# Shaping a nanobody against a bacterial tetraphosphatase

How does one binder accommodate both oily side chains, which favor burial, and charged ones, which resist losing their water? That was the problem posed by a largely helical site on bacterial bis(5'-nucleosyl)-tetraphosphatase (symmetrical). Every structure and outcome here was computed, and none was measured.

The target sequence was: MLYKDIYSFTPTGKIENDIKAFLLKYNKEVTYKHSIRVANEARKIAVKYHVNEEKAAIAGYLHDISAIFPNEDRIVVAEQFGIEILQEEREFPMIIHQKLSKVIAKEIFKVDDEEILNAICCHTTLRKHATKMDLVLFVADKIEWDQNGAPPYLAEVKKGLEKSLEHAAFAYISYLWDRKDKLKVLHPWLEESYWQLKEIVE

The starting nanobody was: EVQLLESGGGEVQPGGSLRLSCAASGFTLSSYNTHWYRQAPGKQREWVSTIFKRGTTWYAESVKGRFTISRDNAKNTLYLQMSSLRAEDTAVYYCARDDEGDPWLLVWGQGTLVTVKP

In silico complex, binder last:
Amino acid sequence: MLYKDIYSFTPTGKIENDIKAFLLKYNKEVTYKHSIRVANEARKIAVKYHVNEEKAAIAGYLHDISAIFPNEDRIVVAEQFGIEILQEEREFPMIIHQKLSKVIAKEIFKVDDEEILNAICCHTTLRKHATKMDLVLFVADKIEWDQNGAPPYLAEVKKGLEKSLEHAAFAYISYLWDRKDKLKVLHPWLEESYWQLKEIVE
Amino acid sequence: EVQLLESGGGEVQPGGSLRLSCAASGFTLSSYNTHWYRQAPGKQREWVSTIFKRGTTWYAESVKGRFTISRDNAKNTLYLQMSSLRAEDTAVYYCARDDEGDPWLLVWGQGTLVTVKP
Repeated sequence: MLYKDIYSFTPTGKIENDIKAFLLKYNKEVTYKHSIRVANEARKIAVKYHVNEEKAAIAGYLHDISAIFPNEDRIVVAEQFGIEILQEEREFPMIIHQKLSKVIAKEIFKVDDEEILNAICCHTTLRKHATKMDLVLFVADKIEWDQNGAPPYLAEVKKGLEKSLEHAAFAYISYLWDRKDKLKVLHPWLEESYWQLKEIVE
Repeated sequence: EVQLLESGGGEVQPGGSLRLSCAASGFTLSSYNTHWYRQAPGKQREWVSTIFKRGTTWYAESVKGRFTISRDNAKNTLYLQMSSLRAEDTAVYYCARDDEGDPWLLVWGQGTLVTVKP
């Protein structure tokens, strides 16, 4: 079994220190800094929309914790965890990190809160019937993205966030939908989210 | 300007071989994950193969063992070596690069037609 050594990690209960120790062991300092920024943004959004800010921060800290697995290993690791892998995810394994991060959050970091775990598990694709926590993490992650420069969709997401969590999430998903001919895949959770959010915001 | 230009397509008999090339300009090929896709008439584009920045290669199940993705960094060129070709491999083949910004998106080439004779 690849990466068995992750089970030797013992969290101290101080989550920022714990995720730093975990991610830096695999030379993922950029991911650590991104996770801090997303947690801070998720907390701000949660306060604004009356969602539990401490849970939102935890979701942000852990949402990319599976970055220790390079894309090349994600299918094998997911199979070792018994995770169902969709054909779209076999084509672009980056998406699997949301499912893998849920497993690490639960099994290594001992998170048992399903609201947090479900938000992590769909933070890349969202899902239909998304909870407010799902939306908070999704939007925070798109605002505080891990690329250089400002996200090309940022202005529309922030404008949407002035209206609702759903408008903000839809702004990002619409950005992708308008560019369907350039997508790597059309993941079924993303497609379902598009249609459901469209009904809500329009 | 970022450009991807495919070549090497043509007609081939079943069981035959063909090598596709994708000349990249405006960026360094090895700095990005790069891919081959194909689109048969009347069908959706489907992923064929990826070579990651670090050189790891991945293949769709339908082509595994028959196709090999590679690159030549000195020529800034991506390749797809196809062997044991079948009628169902007939398609326009596209090379693609990950988008600079959003990980969901690709920059596409223009395509090259591969026809495997019936």

Numbering runs sequentially along each chain, without an antibody scheme.

At the outset, the binder's CDR2 loop lay near target Glu72. Its CDR3 loop set Trp104 among mostly nonpolar residues and ran alongside target Lys182 and Lys184. Each variant was built on the best design so far and compared with it.

## p.Asp98Ser and p.Leu105Asn

The variant with p.Asp98Ser and p.Leu105Asn fell far short of the starting design in predicted binding. In CDR3, Asp98 had formed a salt bridge with target Lys184, while Leu105 had rested against target Leu176, Arg179, Lys182 and Leu183. The variant could not be placed reliably. Losing the charge, the nonpolar bulk or both may have been responsible.

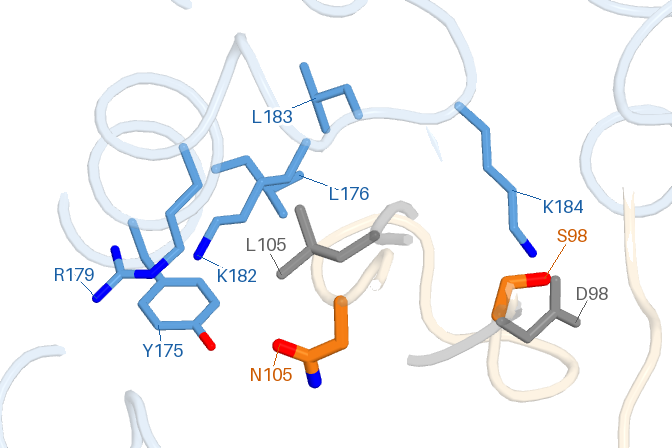
Mutations p.Asp98Ser and p.Leu105Asn are overlaid on the earlier pose, with old side chains gray, new ones orange, and target residues including Leu176 and Lys184 blue. Each close-up shows one of several predicted models, with close polar atoms joined by dashes; some don't hold up in repeat predictions, and the text doesn't count them.

## p.Gly101Leu and p.Trp104Pro

With p.Gly101Leu and p.Trp104Pro, the binder's modelled hold was far weaker. Gly101 had only grazed the target, but Trp104 had nestled among target Ile95, Thr124, Thr125, Leu176, Leu183, His187 and Leu190, hydrogen bonding backbone to backbone with Lys184. No dependable pose emerged. Proline lacks both the large ring and a backbone NH, making it the likelier culprit.

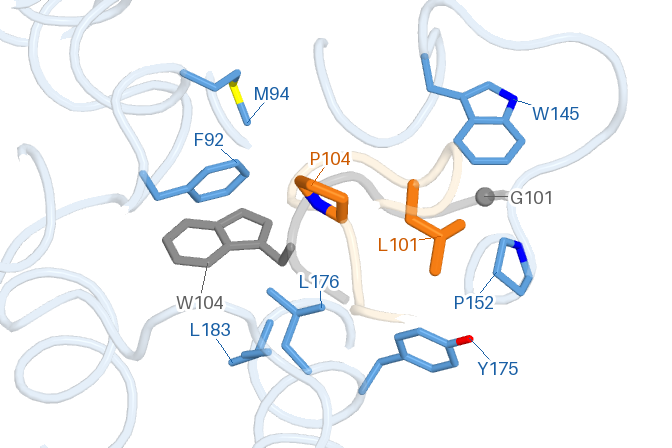
Mutations p.Gly101Leu and p.Trp104Pro appear with target Trp145, Leu176 and Leu183.

## p.Asp98Ile

The predicted effect of p.Asp98Ile was much weaker binding. Isoleucine could not reproduce the salt bridge to target Lys184, and the binder's placement became uncertain. This single mutation suggested that the lysine needed an acidic partner here.

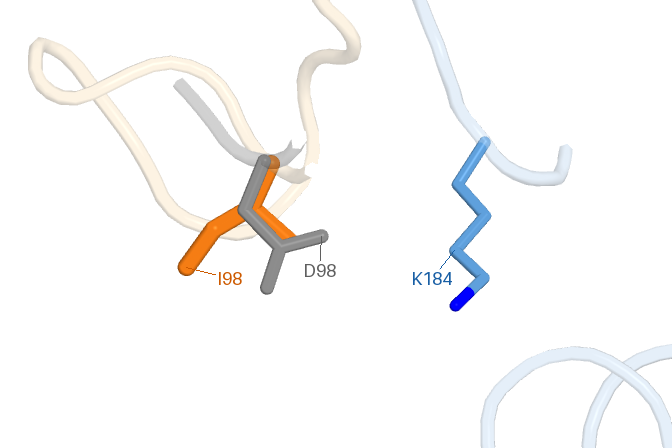
Mutation p.Asp98Ile is shown beside target Lys184.

## p.Gly101Leu

By the model's reckoning, the p.Gly101Leu variant was about as good a binder as the starting design. Leucine leaned on target Trp145, which glycine had only brushed, while binder Phe52 lost contact with target Asn71. The mutation was not kept, but its harmlessness pointed to p.Trp104Pro as the trouble in the earlier pair.

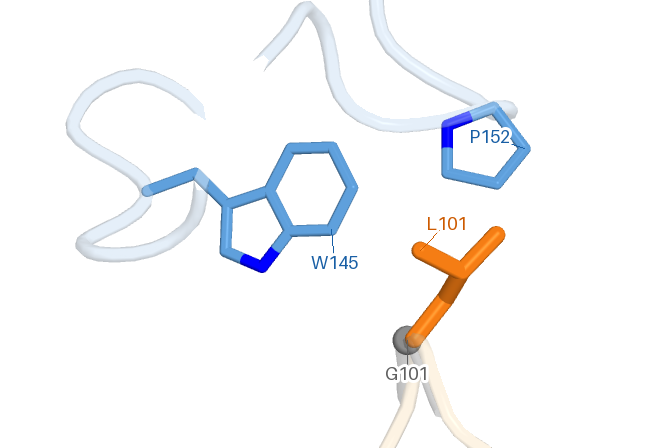
Mutation p.Gly101Leu is drawn with target Trp145 and Pro152.

## p.Pro103Glu and p.Trp104Thr

The variant with p.Pro103Glu and p.Trp104Thr was predicted to underperform the starting design by a wide margin. Binder Pro103 had touched target Met94 and made a backbone hydrogen bond to target Lys184. Without a trustworthy new pose, the cause remained an inference: threonine probably left the tryptophan's pocket underfilled, and glutamate may have loosened the loop.

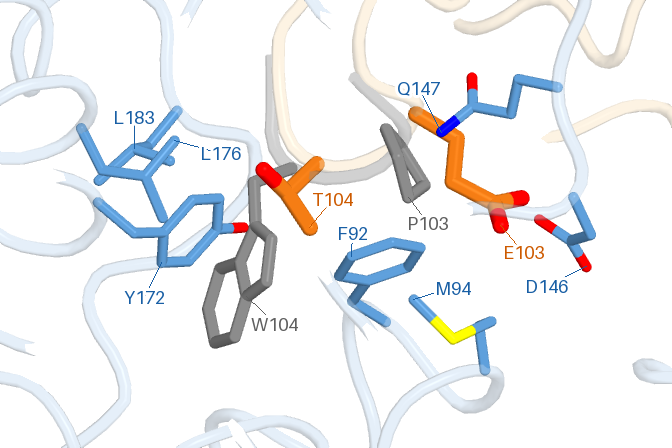
Mutations p.Pro103Glu and p.Trp104Thr appear with target Met94, Gln147 and Leu176.

## p.Asp98Thr and p.Pro103Gln

With p.Asp98Thr and p.Pro103Gln, the computed hold on the target was much weaker. Gln103 preserved proline's contacts, while Thr98 met target Lys184 with a hydrogen bond in place of the salt bridge. Target Tyr172 switched its hydrogen bond from binder Asp102 to Trp104, and binder Trp108 stopped resting on target Lys182. A neutral partner seemed insufficient for Lys184, although losing proline's rigidity could also have mattered.

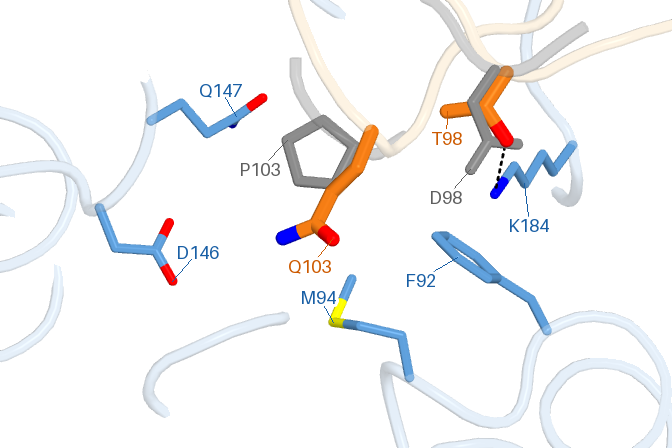
Mutations p.Asp98Thr and p.Pro103Gln are shown with target Met94 and Lys184.

## p.Gly101Arg

The expected effect of p.Gly101Arg was binding neither much stronger nor much weaker. Arginine lay against target Trp145 and hydrogen bonded to the backbone of target Asn148. Elsewhere, binder Phe52 and Asp102 lost their respective contacts with target Asn71 and Tyr172, perhaps offsetting those gains. The starting design stayed in place.

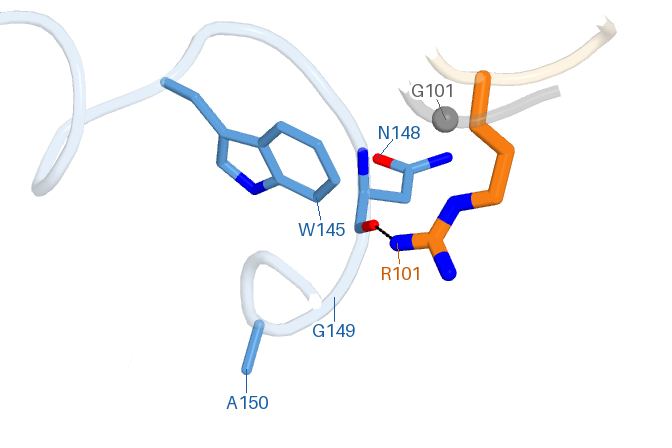
Mutation p.Gly101Arg is drawn with target Trp145 and Asn148.

## p.Thr56Asn and p.Leu106Glu

The model judged the variant with p.Thr56Asn and p.Leu106Glu a far weaker binder than the starting design. In CDR2, Asn56 scarcely reached target Glu72, against which threonine had sat. In CDR3, Glu106 retained leucine's backbone hydrogen bond with target Lys182 and its contact with Lys184, but binder Trp108 lost a hydrogen bond to the backbone of target Asp181. An acid near lysines thus guaranteed nothing, though neither mutation could be blamed individually.

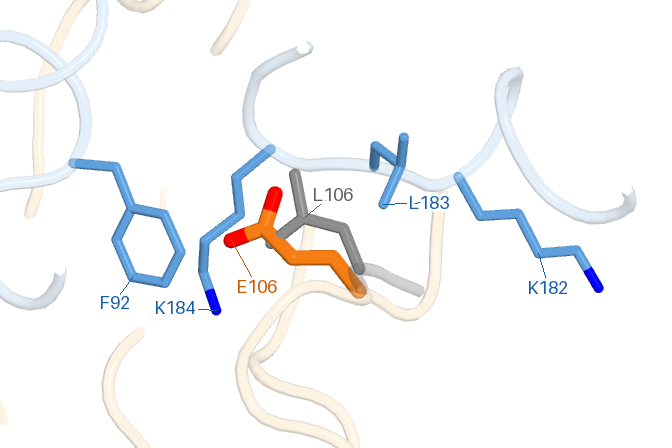
Mutation p.Leu106Glu appears with target Lys182 and Lys184.

## p.Phe52Gly and p.Leu106Gln

In predicted binding, the variant with p.Phe52Gly and p.Leu106Gln trailed far behind the starting design. Phe52 in CDR2 had covered target Asn71 and Glu72, whereas glycine made no lasting contact. Gln106 kept leucine's interactions. The missing ring was the more visible explanation, although a polar residue at binder position 106 may have carried its own cost.

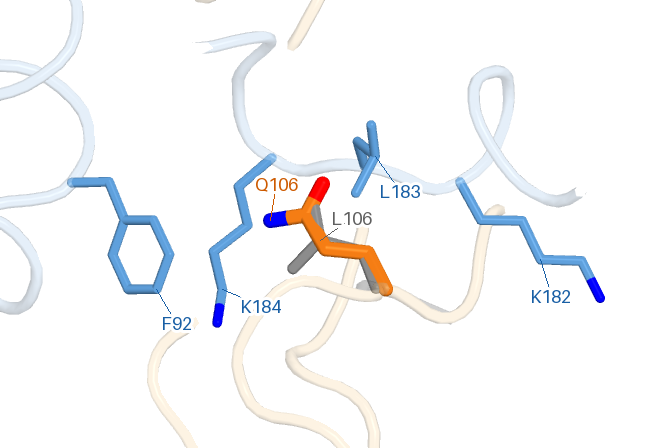
Mutation p.Leu106Gln is shown with target Phe92, Lys182 and Lys184.

## p.Leu106Pro

In the p.Leu106Pro variant, the binder's predicted hold was stronger. Proline stayed against target Lys184 but gave up the backbone hydrogen bond with target Lys182. Binder Asp102 and Pro103 also lost hydrogen bonds, and Trp104 lost touch with target Leu183.

In exchange, binder His35 in CDR1 and Tyr37 in the framework closed against target Lys184, with His35 adding a hydrogen bond. Proline's constrained backbone may have settled the loop so that the lysine was better enclosed. This became the best design so far.

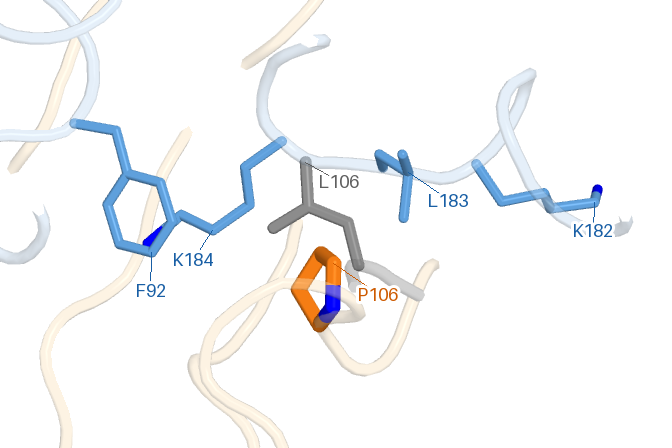
Mutation p.Leu106Pro is drawn with target Lys182, Leu183 and Lys184.

## p.Arg54Ser and p.Trp104Phe

The computed effect of p.Arg54Ser with p.Trp104Phe was weaker binding. In CDR2, Ser54 offered target Glu72 a hydrogen bond where arginine had made a salt bridge. Phe104 preserved much of the pocket contact but no longer reached target Thr125 or His187, and binder Glu100 lost its backbone hydrogen bond to target Gln147. Either the lost charge or the smaller ring could have explained the decline.

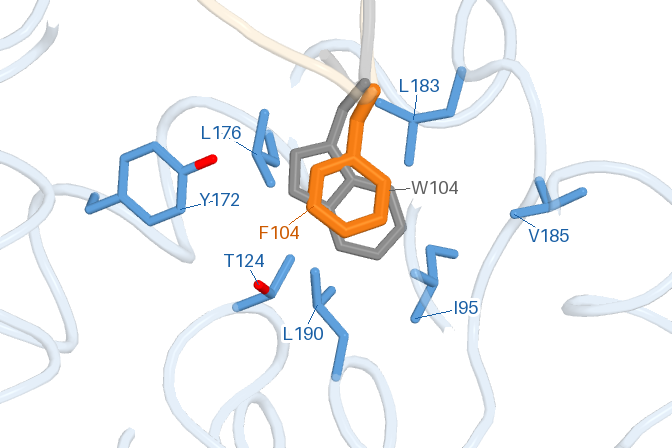
Mutation p.Trp104Phe appears among target Ile95, Thr124, Leu176 and Leu190.

## p.Trp58Ile and p.Gly101Arg

By the model's reckoning, the variant with p.Trp58Ile and p.Gly101Arg was a stronger binder than the best design so far. Trp58 in CDR2 had lain across target Glu72, Ile75 and Pro93, whereas isoleucine merely skimmed target Arg90. Binder Thr56 gained a hydrogen bond to target Glu72, and Arg101 gained one to the backbone of target Asn148, while Glu100 lost its bond to target Gln147.

Arginine alone had made little difference in an earlier background, so a less crowded CDR2 may have helped, but the credit belonged to the pair. Both mutations were carried forward.

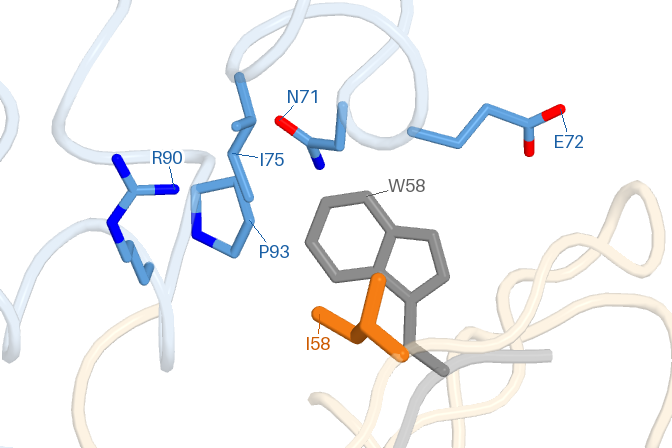
Mutation p.Trp58Ile is shown with target Glu72, Ile75, Arg90 and Pro93.

## p.Phe52Lys

The p.Phe52Lys variant greatly underperformed the best design so far in computed binding. Lysine formed a salt bridge with target Glu72 but sacrificed the ring's fit against Asn71 and Glu72. Binder His35 and Tyr37 also lost hydrogen bonds to target Lys184. The ring apparently helped seat the whole binder in a way that a new charge pair could not.

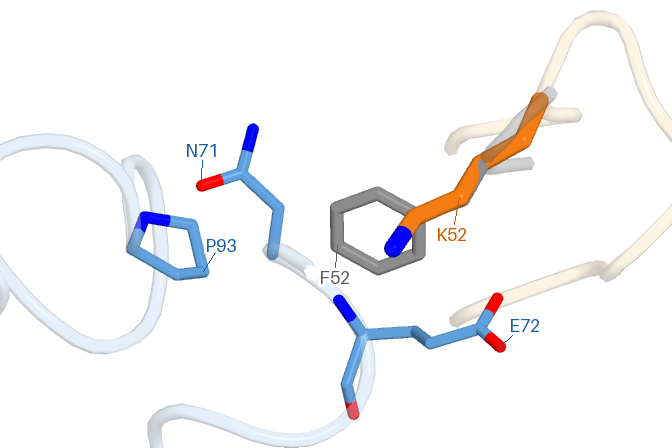
Mutation p.Phe52Lys is drawn with target Asn71, Glu72 and Pro93.

## p.Glu100Asn

In the p.Glu100Asn variant, the modelled hold was essentially unchanged. Neither residue at this CDR3 position engaged the target consistently, which probably explained why removing the charge mattered so little. The mutation was not retained.

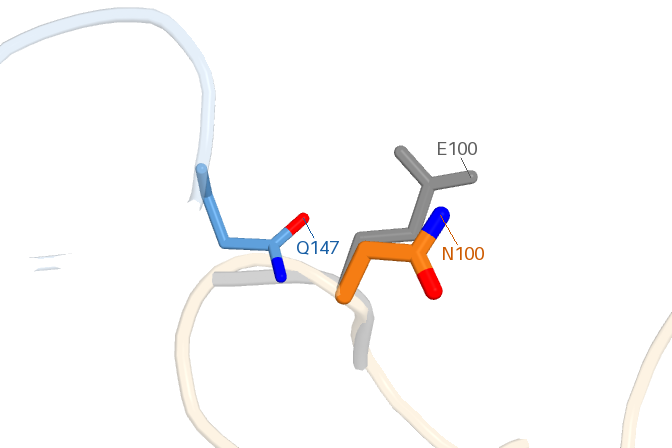
Mutation p.Glu100Asn appears with target Gln147.

## p.Asp102Met

The expected effect of p.Asp102Met was stronger binding. By this stage, Asp102 in CDR3 only brushed target Tyr175 and Leu176. Methionine settled against target Pro152, Tyr153 and Tyr175, although binder Leu105 lost its own contact with Tyr175. A flexible, nonpolar chain plausibly suited these rings better than a carboxylate, which is costly to strip of water. The mutation joined the best design so far.

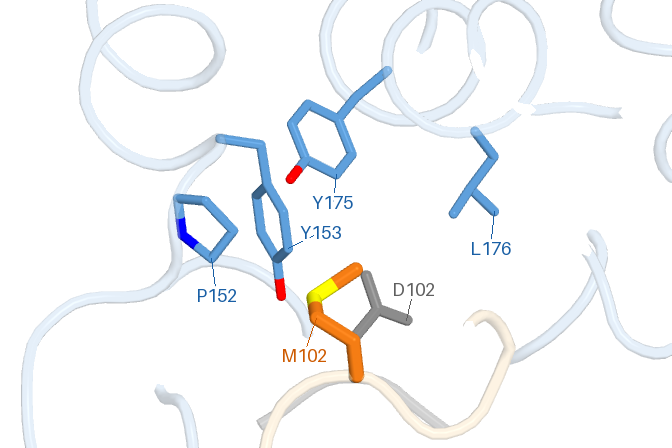
Mutation p.Asp102Met is shown with target Pro152, Tyr153 and Tyr175.

## p.Lys53Asn and p.Trp104Leu

The model rated the variant with p.Lys53Asn and p.Trp104Leu a far weaker binder than the best design so far. Position 53 in CDR2 hardly met target Glu72 with either side chain. Leu104 kept the backbone hydrogen bond and still touched target Phe92 and Ile95, but lost Thr124, Thr125, Leu176, His187 and Leu190. An underfilled pocket was the likelier cause, though the mutations were not separated.

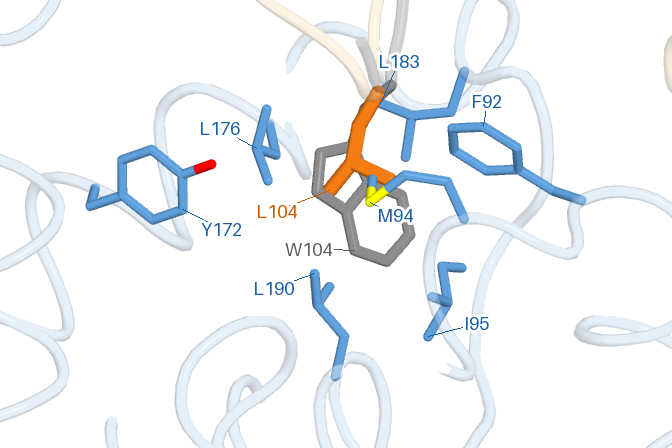
Mutation p.Trp104Leu is drawn among target Phe92, Ile95, Leu176 and Leu190.

## p.Phe52His

The p.Phe52His variant fell far below the best design so far in predicted binding. Phenylalanine had spanned target Asn71, Glu72 and Pro93. Histidine touched only Glu72, and binder Thr56 lost its hydrogen bond to that residue. A smaller, more polar ring seemed unable to do phenylalanine's job.

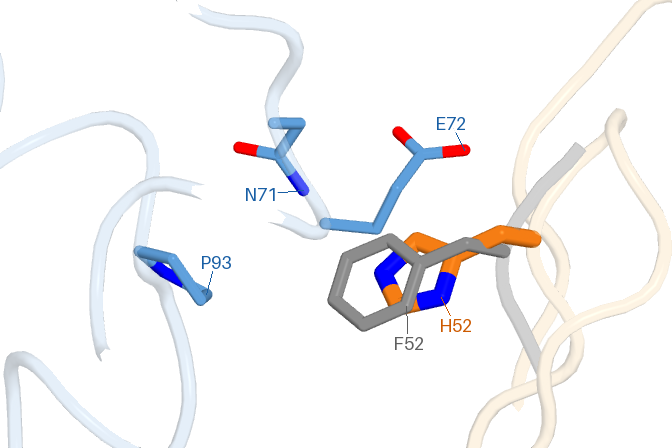
Mutation p.Phe52His appears with target Asn71, Glu72 and Pro93.

## p.Thr56Ile and p.Arg101Gly

With p.Thr56Ile and p.Arg101Gly, the binder's computed hold was about the same. Ile56 stayed against target Glu72 without threonine's hydrogen bond, and Gly101 only grazed target Trp145, on which arginine had rested. Both interactions appeared dispensable, unless the mutations offset each other. Neither was kept.

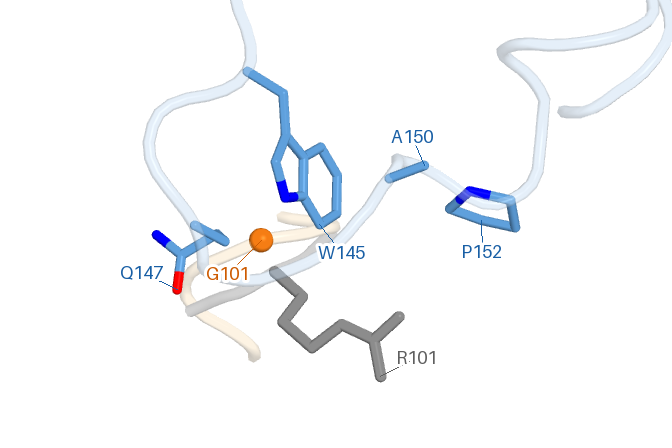
Mutation p.Arg101Gly is shown with target Trp145 and Gln147.

## The resulting design and what this target wanted

The best design overall carried p.Trp58Ile, p.Gly101Arg, p.Asp102Met and p.Leu106Pro. It was predicted to bind far better than the starting nanobody, with a confidently modelled interface.

Its sequence was: EVQLLESGGGEVQPGGSLRLSCAASGFTLSSYNTHWYRQAPGKQREWVSTIFKRGTTIYAESVKGRFTISRDNAKNTLYLQMSSLRAEDTAVYYCARDDERMPWLPVWGQGTLVTVKP

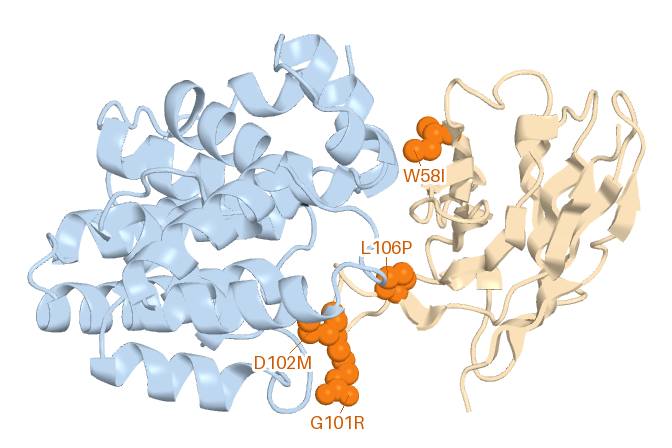
The whole final complex shows the target in pale blue and the binder in pale orange, with side chains that differ from the start as orange spheres.

The predictions favored a binder with three anchors. The first was tryptophan at binder position 104, filling the pocket lined by target Ile95, Leu176, His187 and Leu190. Every variant with a smaller residue there fared worse, although each carried another mutation. The second was an enclosure for target Lys184, with binder Asp98 supplying negative charge, Pro106 alongside, and His35 and Tyr37 drawn in. The third was the nonpolar ring of binder Phe52 against target Asn71, Glu72 and Pro93, with binder Arg54 nearby pairing with target Glu72 and Asp73.

Around these anchors, the predictions favored nonpolar methionine at binder position 102, and the smaller isoleucine at 58 when paired with Arg101. Binder Leu105 remained a nonpolar contact, while positions 100 and 101 tolerated the changes tried. The predictions argued against shrinking the aromatic anchors, neutralizing Asp98, or trading a close nonpolar fit for a charge simply because an opposite charge lay nearby.